How does a small protein grip a helix whose exposed face mixes greasy side chains with hydroxyls and lies between acidic residues? Covering hydrocarbon releases water favorably, but covering a polar group is costly unless it finds a new partner. That is the problem posed by this site on a response regulatory domain-containing protein from the Bacteroidota/Chlorobiota group. All structures here are computed models, and the binding outcomes are predictions drawn from them.

Target: MKMKNILFYSPDLSFCASVLMYFEKKYAVTTTNDFHQIEVFLKNSEFDMLILDSQPNEKIEQLICNIRPIPIIMTYVFTRNILTLESQIRSHVNAILYKPFDFEEMSGKIDILMAN

Starting minibinder: NFAGLSIREKLRHVLEQVLPQFLKEISEGLEEDIIEKEFRKHFSKYLGDEALNEAWEFFREIFREYLRKLQ

Predicted complex (target, then binder):
Amino acid sequence: MKMKNILFYSPDLSFCASVLMYFEKKYAVTTTNDFHQIEVFLKNSEFDMLILDSQPNEKIEQLICNIRPIPIIMTYVFTRNILTLESQIRSHVNAILYKPFDFEEMSGKIDILMAN
Amino acid sequence: NFAGLSIREKLRHVLEQVLPQFLKEISEGLEEDIIEKEFRKHFSKYLGDEALNEAWEFFREIFREYLRKLQ
């Protein structure tokens, strides 16, 4: 009965702290607010999932195309001006959660992806 | 090594990074009620009232410890 390891990226420290609090007894969460640390963490530890709190952009696309295949959830605000980048990322991302959402919605997506 | 820390240790590490960011944003001085207002402003986006109060109590001790080290 081994806790799943989740790497959570957000530039918002309050979001990082809130994720740690919410999932305290359910998942082993590691957070970073530094985009460049994502690959460092992925190389140095084994993670079962990556959660990226970021609008789609070229750096995100490069990251998700170049890492080992693990489940990826992205969280961001939907806007029409990101549709092209969103369509390019969808082949590499397992779920998208559009803000606003609550932690129950996030937990449900994590549970579904981890069951497989 | 952050990944090897307990959840409480990870949370403390993250909250310790929050404090210097608040100090840069606050021009009014280091009063606890001002820090509380800034904390609740940022964290209420994610936390309901009970969790927010618990988080504030934890952060408040970090802030008070910082103030003691300034003496």
């Amino acid at each position: 009965m081994k806790m799943k390891n989740i790497l959570f990226y957000s530039p918002d420290l309050s979001f990082c702290a809130s994720v740690l609090m919410y999932f305290e007894k359910k998942y082993a969460v590691t957070t970073t607010n530094d985009f460049h640390q994502i690959e460092v963490f992925l190389k140095n530890s084994e993670f079962d999932m990556l959660i990226l709190d970021s609008q789609p952009n070229e750096k995100i696309e490069q990251l998700i195309c170049n890492i080992r295949p693990i489940p990826i959830i992205m969280t961001y605000v939907f806007t029409r001006n990101i549709l092209t980048l969103e369509s390019q990322i969808r082949s590499h991302v397992n779920a998208i959660l559009y803000k606003p959402f609550d932690f129950e919605e996030m937990s449900g997506k994590i549970d579904i992806l981890m069951a497989n | 090594n952050f990944a090897g820390l307990s959840i409480r240790e990870k949370l403390r590490h993250v909250l310790e990074q929050v404090l210097p960011q608040f100090l840069k944003e606050i021009s009014e001085g280091l009063e606890e009620d001002i820090i509380e207002k800034e904390f609740r402003k940022h964290f209420s986006k994610y936390l309901g009232d009970e969790a927010l109060n618990e988080a504030w109590e934890f952060f408040r001790e970090i802030f008070r410890e910082y103030l003691r080290k300034l003496q």

Edits always name binder residues. Each mutant is built from and compared with the working design, the best so far.

Could F43->S/Y46->L/A55->W boost binding to the target?

Result: No, predicted binding falls sharply, and the mutant has no reliable placement. Beforehand, F43 covers target S14 and A17, A55 meets target M21, and Y46 hydrogen-bonds to target D12 while touching S14, F15, S18 and F103. Losing two rings may hurt, but the edits cannot be separated.

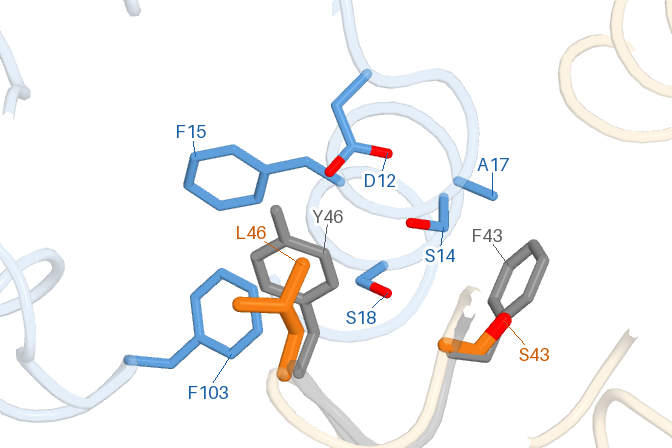
Y46->L and F43->S, overlaid on the earlier pose near target D12, S14 and F15, with old side chains gray, new ones orange and target residues blue. In every panel, a dashed line is a polar contact in that particular model; the text goes by what most predictions agree on, which may be fewer bonds.

If the A51->M mutant were built, would it outbind the working design?

Result: Most likely yes, by prediction. Alanine in the binder's third helix only grazes target M21, whereas methionine reaches both M21 and Y22. The longer, flexible chain probably buries more greasy surface, although binder V14 loses target L20. The edit is kept.

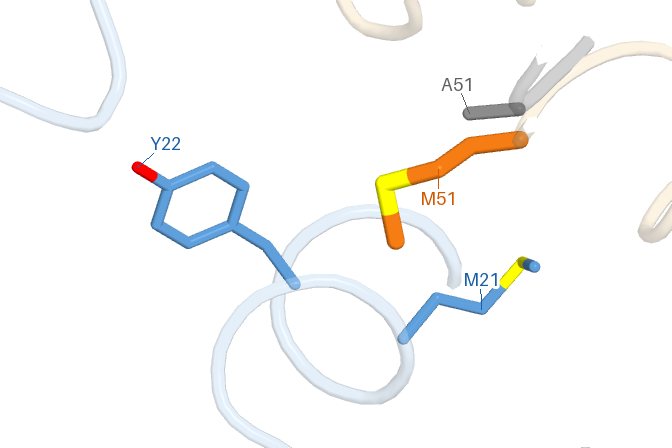
A51->M beside target M21 and Y22.

Following L15->V/F43->E/M51->F, how does binding compare?

Result: It is predicted to be far worse, with no dependable pose. Binder L15 only brushes target A17, but F43 and M51 hold real contacts. A charge replacing the ring over target S14 and A17 is a plausible, unproven culprit.

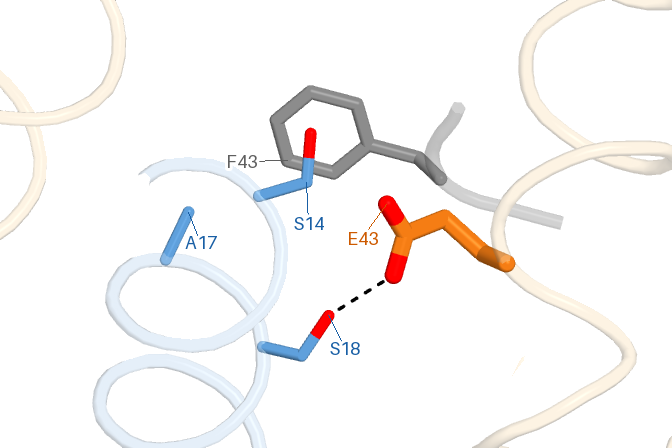
F43->E near target S14, A17 and S18.

Up, down or flat: where does R8->A send binding?

Result: Down, in the prediction. This first-helix arginine forms a salt bridge with target E24, which alanine cannot reach. Binder F2 gains target T31, but binder K10 loses its hydrogen bond to T30, so the effect extends beyond one ion pair.

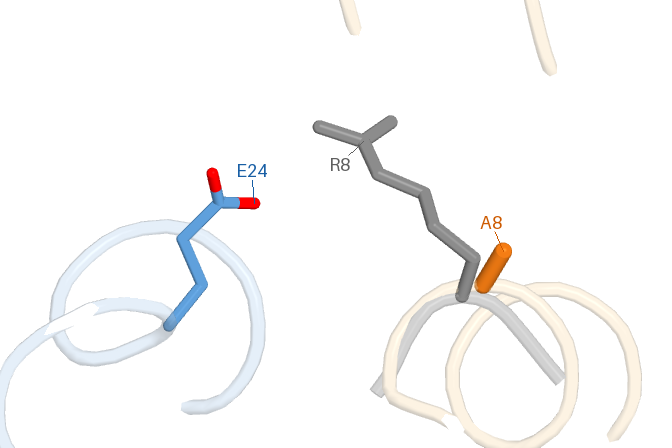
R8->A with target E24.

Would L47->I be a gain or a loss for binding?

Result: A large predicted loss, leaving the docking uncertain. Leucine in this binder loop rests against target S18. Isoleucine is the same size but branches nearer the backbone, suggesting a fit that depends closely on shape.

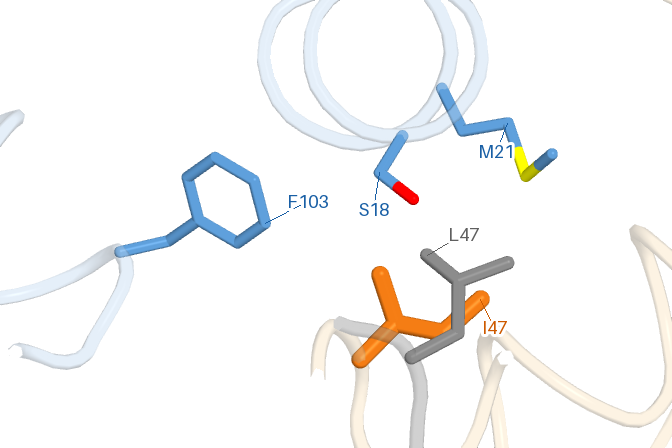
L47->I among target S18, M21 and F103.

Could R8->K strengthen binding?

Result: No, binding is expected to stay level. Lysine also loses the salt bridge to target E24, and binder I7 slips off target L20. The bridge therefore seems dispensable. Length or positive charge may be what sets lysine apart from alanine.

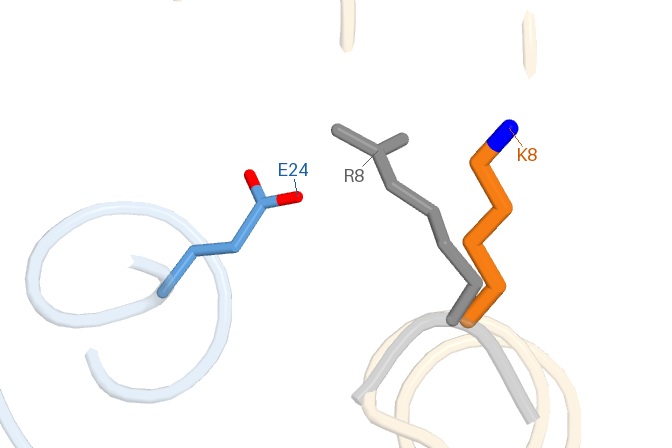
R8->K with target E24.

Assuming I7->Y were made, would it beat the working design?

Result: Yes, it is expected to bind better. Isoleucine in the first helix touches target L20 and E24, and tyrosine adds M21. Its broad ring probably covers this patch more fully, though binder V14 loses target L13. Y7 joins the working design.

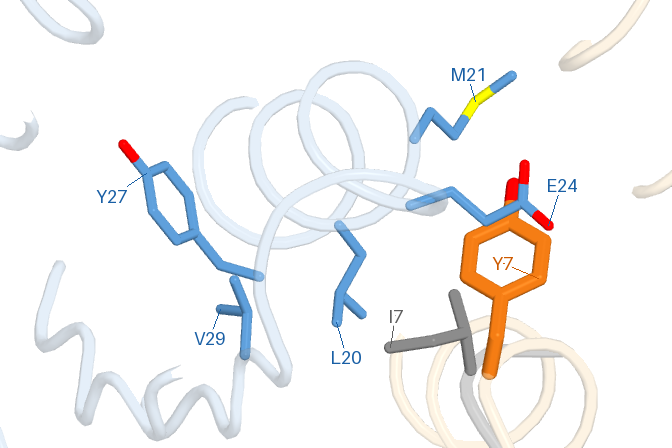
I7->Y near target L20, M21 and E24.

After L11->A, how does the binder compare?

Result: Modelled binding is much worse, and no convincing complex emerges. Leucine in the first helix lies against target A17 and M21. Cutting it to a methyl group likely leaves a hole in the middle of the interface.

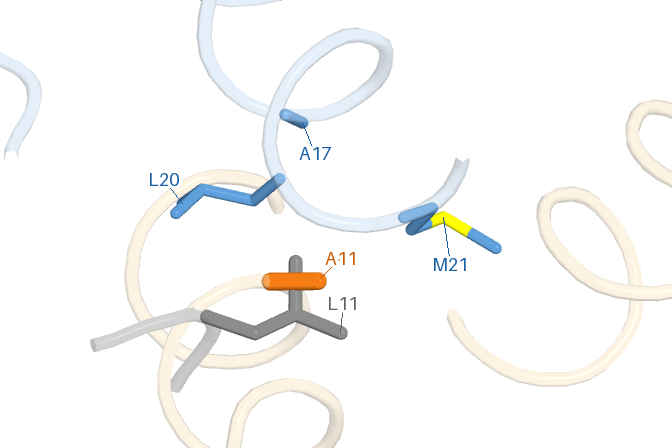
L11->A facing target A17, L20 and M21.

Does L11->F/K45->M/Y46->F move binding up, move it down or leave it flat?

Result: Far down, by prediction, without a trustworthy pose. The edits enlarge the side chain at target A17 and M21, remove a positive charge near target D12, and delete the hydroxyl bonded to D12. Any of these could contribute.

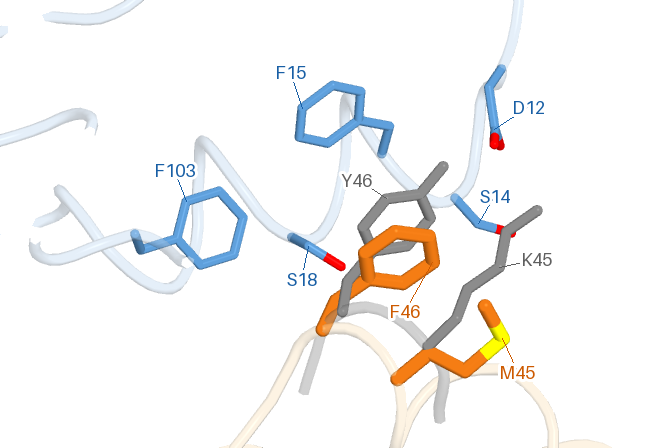
Y46->F and K45->M near target D12, S14 and F15.

Is Y7->K a gain or a loss?

Result: A predicted loss. Lysine still touches target E24 and hydrogen-bonds to its backbone, but gives up L20 and M21. Even with binder V14 regaining L20, the polar contact apparently cannot replace the ring's greasy coverage.

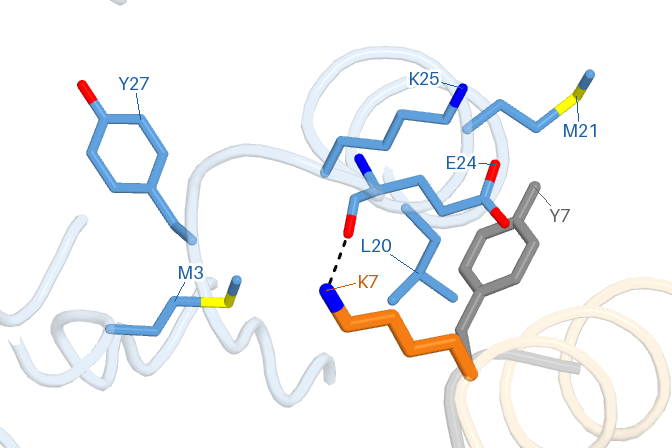
Y7->K near target L20, M21 and E24.

Could F2->D/Y7->R/K24->A improve binding?

Result: No, it is predicted to reduce binding greatly. Arginine forms a salt bridge with target E24 but abandons L20 and M21, and aspartate loses the contact F2 makes with target F41. Binder position 24 has no lasting contact either way. Lost hydrophobic packing is a reasonable explanation, though no edit is isolated.

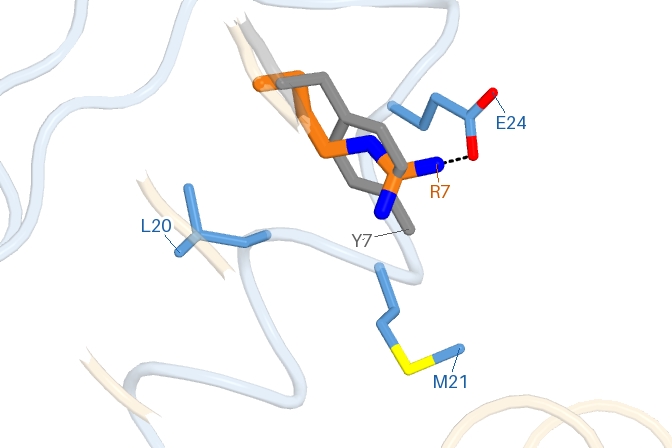
Y7->R beside target L20, M21 and E24.

If built, would V18->I/P20->Q/E54->K outbind the working design?

Result: Most likely yes, as modelled. Isoleucine keeps valine's contact with target L13, position 20 stays clear of the target, and position 54 eases away from target M21. Elsewhere, binder L11 gains target L20, V14 regains L13, and Q17 hydrogen-bonds to N33. A larger side chain or removal of a helix-straining proline might seat the first helix better. All three edits carry forward.

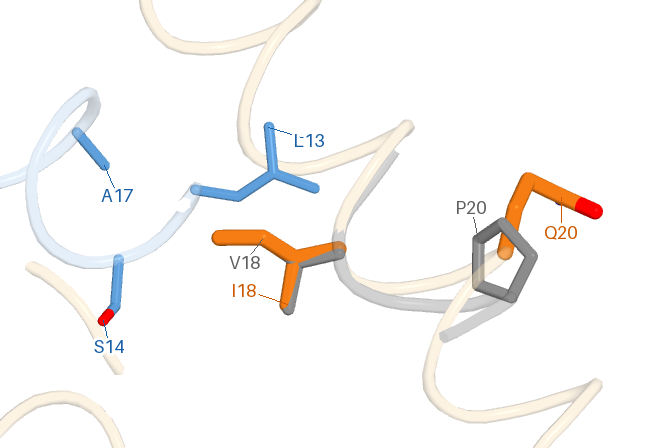
V18->I and P20->Q, with target L13, S14 and A17.

Following Q17->L, how does binding compare?

Result: It is predicted to be comparable. Leucine keeps the contact with target L13 but drops the hydrogen bond to target N33, so that bond appears optional. Q17 stays.

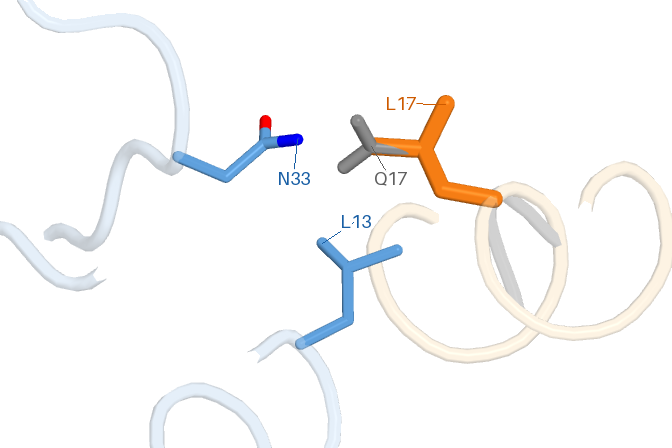
Q17->L near target L13 and N33.

Up, down or flat for Y46->I?

Result: Down, as modelled. In this binder loop, isoleucine touches target S14, S18 and F103, but loses F15 and the hydrogen bond to D12. Binder K45 also loses its salt bridge to D12. Tyrosine seems to suit this mixed surface by offering both a ring and a hydroxyl.

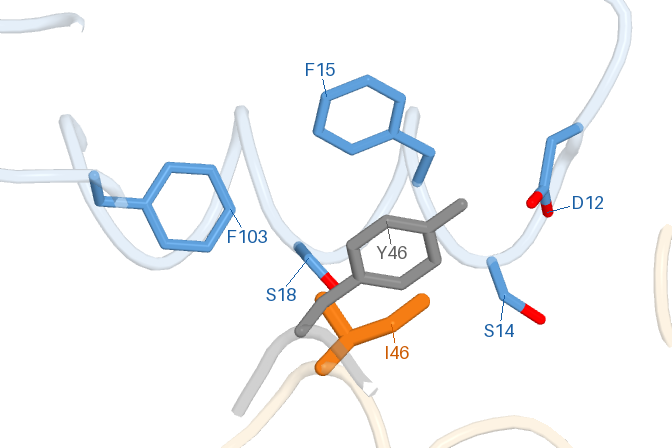
Y46->I among target D12, S14, F15, S18 and F103.

Would L11->P/Y46->F/M51->R be a gain or a loss?

Result: A heavy predicted loss. Proline gives up target A17, phenylalanine keeps the ring contacts but cannot hydrogen-bond to target D12, and arginine holds target Y22 but not M21. The binder shifts, and its Y7 loses L20, M21 and E24. Proline may distort the first helix, but its share of the damage is unknown.

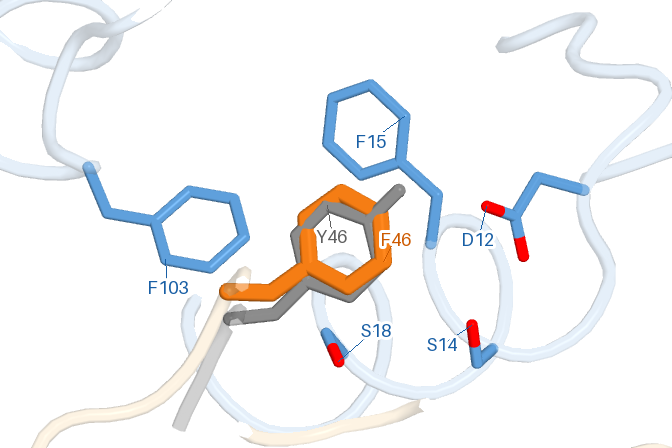
Y46->F near target D12, S14, F15 and S18.

Could D49->K boost binding?

Result: No, computed binding holds steady. Neither side chain at this third-helix position keeps contact with the target, which probably explains why reversing the charge matters so little. D49 remains.

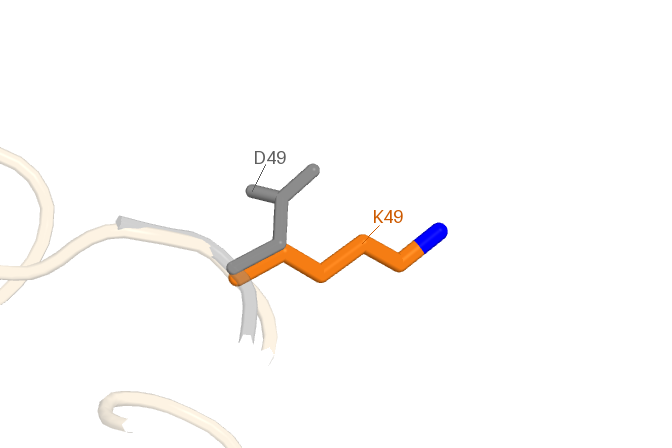
D49->K, with no target residue close enough to draw.

Would a Y7->R/K10->D/Q21->W mutant beat the working design?

Result: Probably not; it is expected to fall far short. Arginine trades target L20, M21 and E24 for A28. Aspartate loses the hydrogen bonds from K10 to target T30 and the V29 backbone, whose carbonyl suits a donor. Tryptophan loses target L13, and binder Q17 releases N33. So many losses leave no single cause.

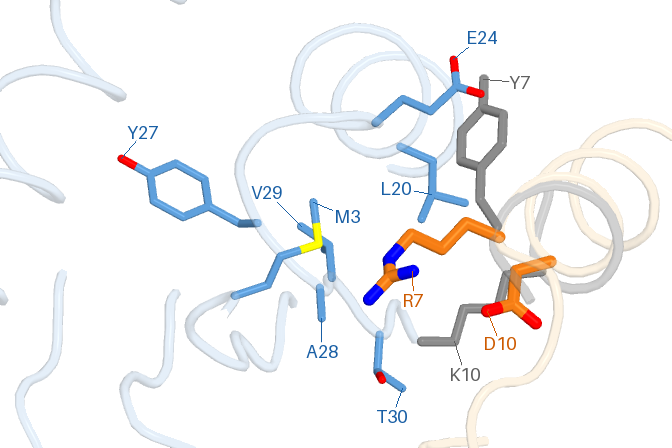
Y7->R and K10->D near target L20, E24, A28, V29 and T30.

After K54->E, how does the binder compare?

Result: Predicted binding is about the same. Both residues only skim target M21, and binder Y46 picks up target F103. This reversal suggests that the earlier three-edit gain comes from V18->I, P20->Q or both. K54 is retained.

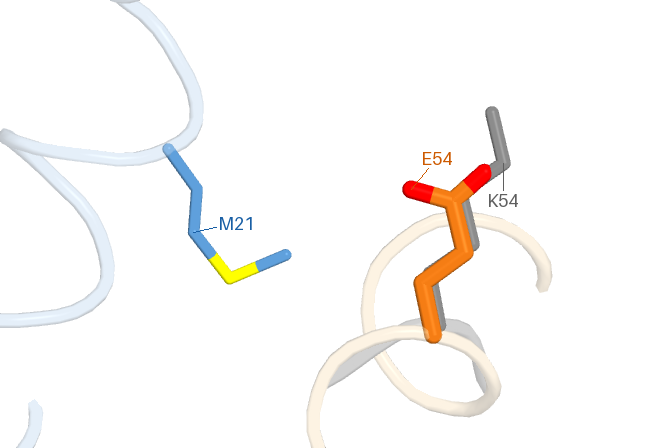
K54->E beside target M21.

The best design overall carries I7->Y/V18->I/P20->Q/A51->M/E54->K. It has a confidently modelled interface and is predicted to bind far better than the start.

Final minibinder: NFAGLSYREKLRHVLEQILQQFLKEISEGLEEDIIEKEFRKHFSKYLGDEMLNKAWEFFREIFREYLRKLQ

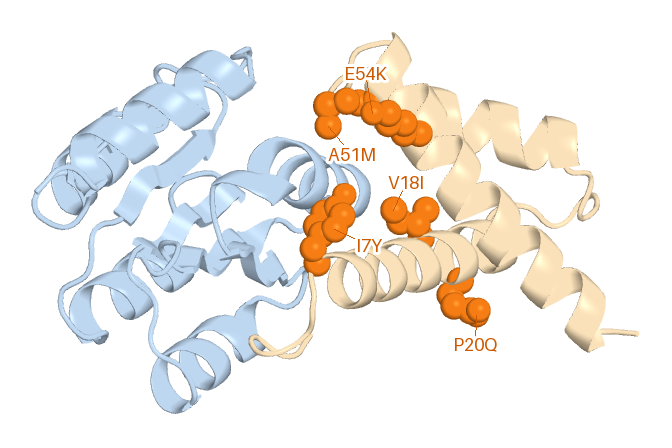
The final complex, with the target pale blue, the binder pale orange and side chains that differ from the start as orange spheres.

The predictions favor a binder that covers the target's greasy stripe of L13, A17, L20, M21 and Y22. Single edits support an aromatic ring at binder position 7, leucine at 11, a long hydrophobic chain at 51, leucine at 47 against target S18, and tyrosine at 46 reaching target D12. Binder V14, I18 and F43 extend the packing, while K10 bonds to target V29 and T30, the H42 backbone to S14, and K45 to D12, though none of these is tested alone.

The models argue against trading the ring at 7 for a charge, shrinking 11 or 8 to alanine, and putting isoleucine at 46 or 47. They tolerate lysine at 8, leucine at 17, and either charge at 49 and 54.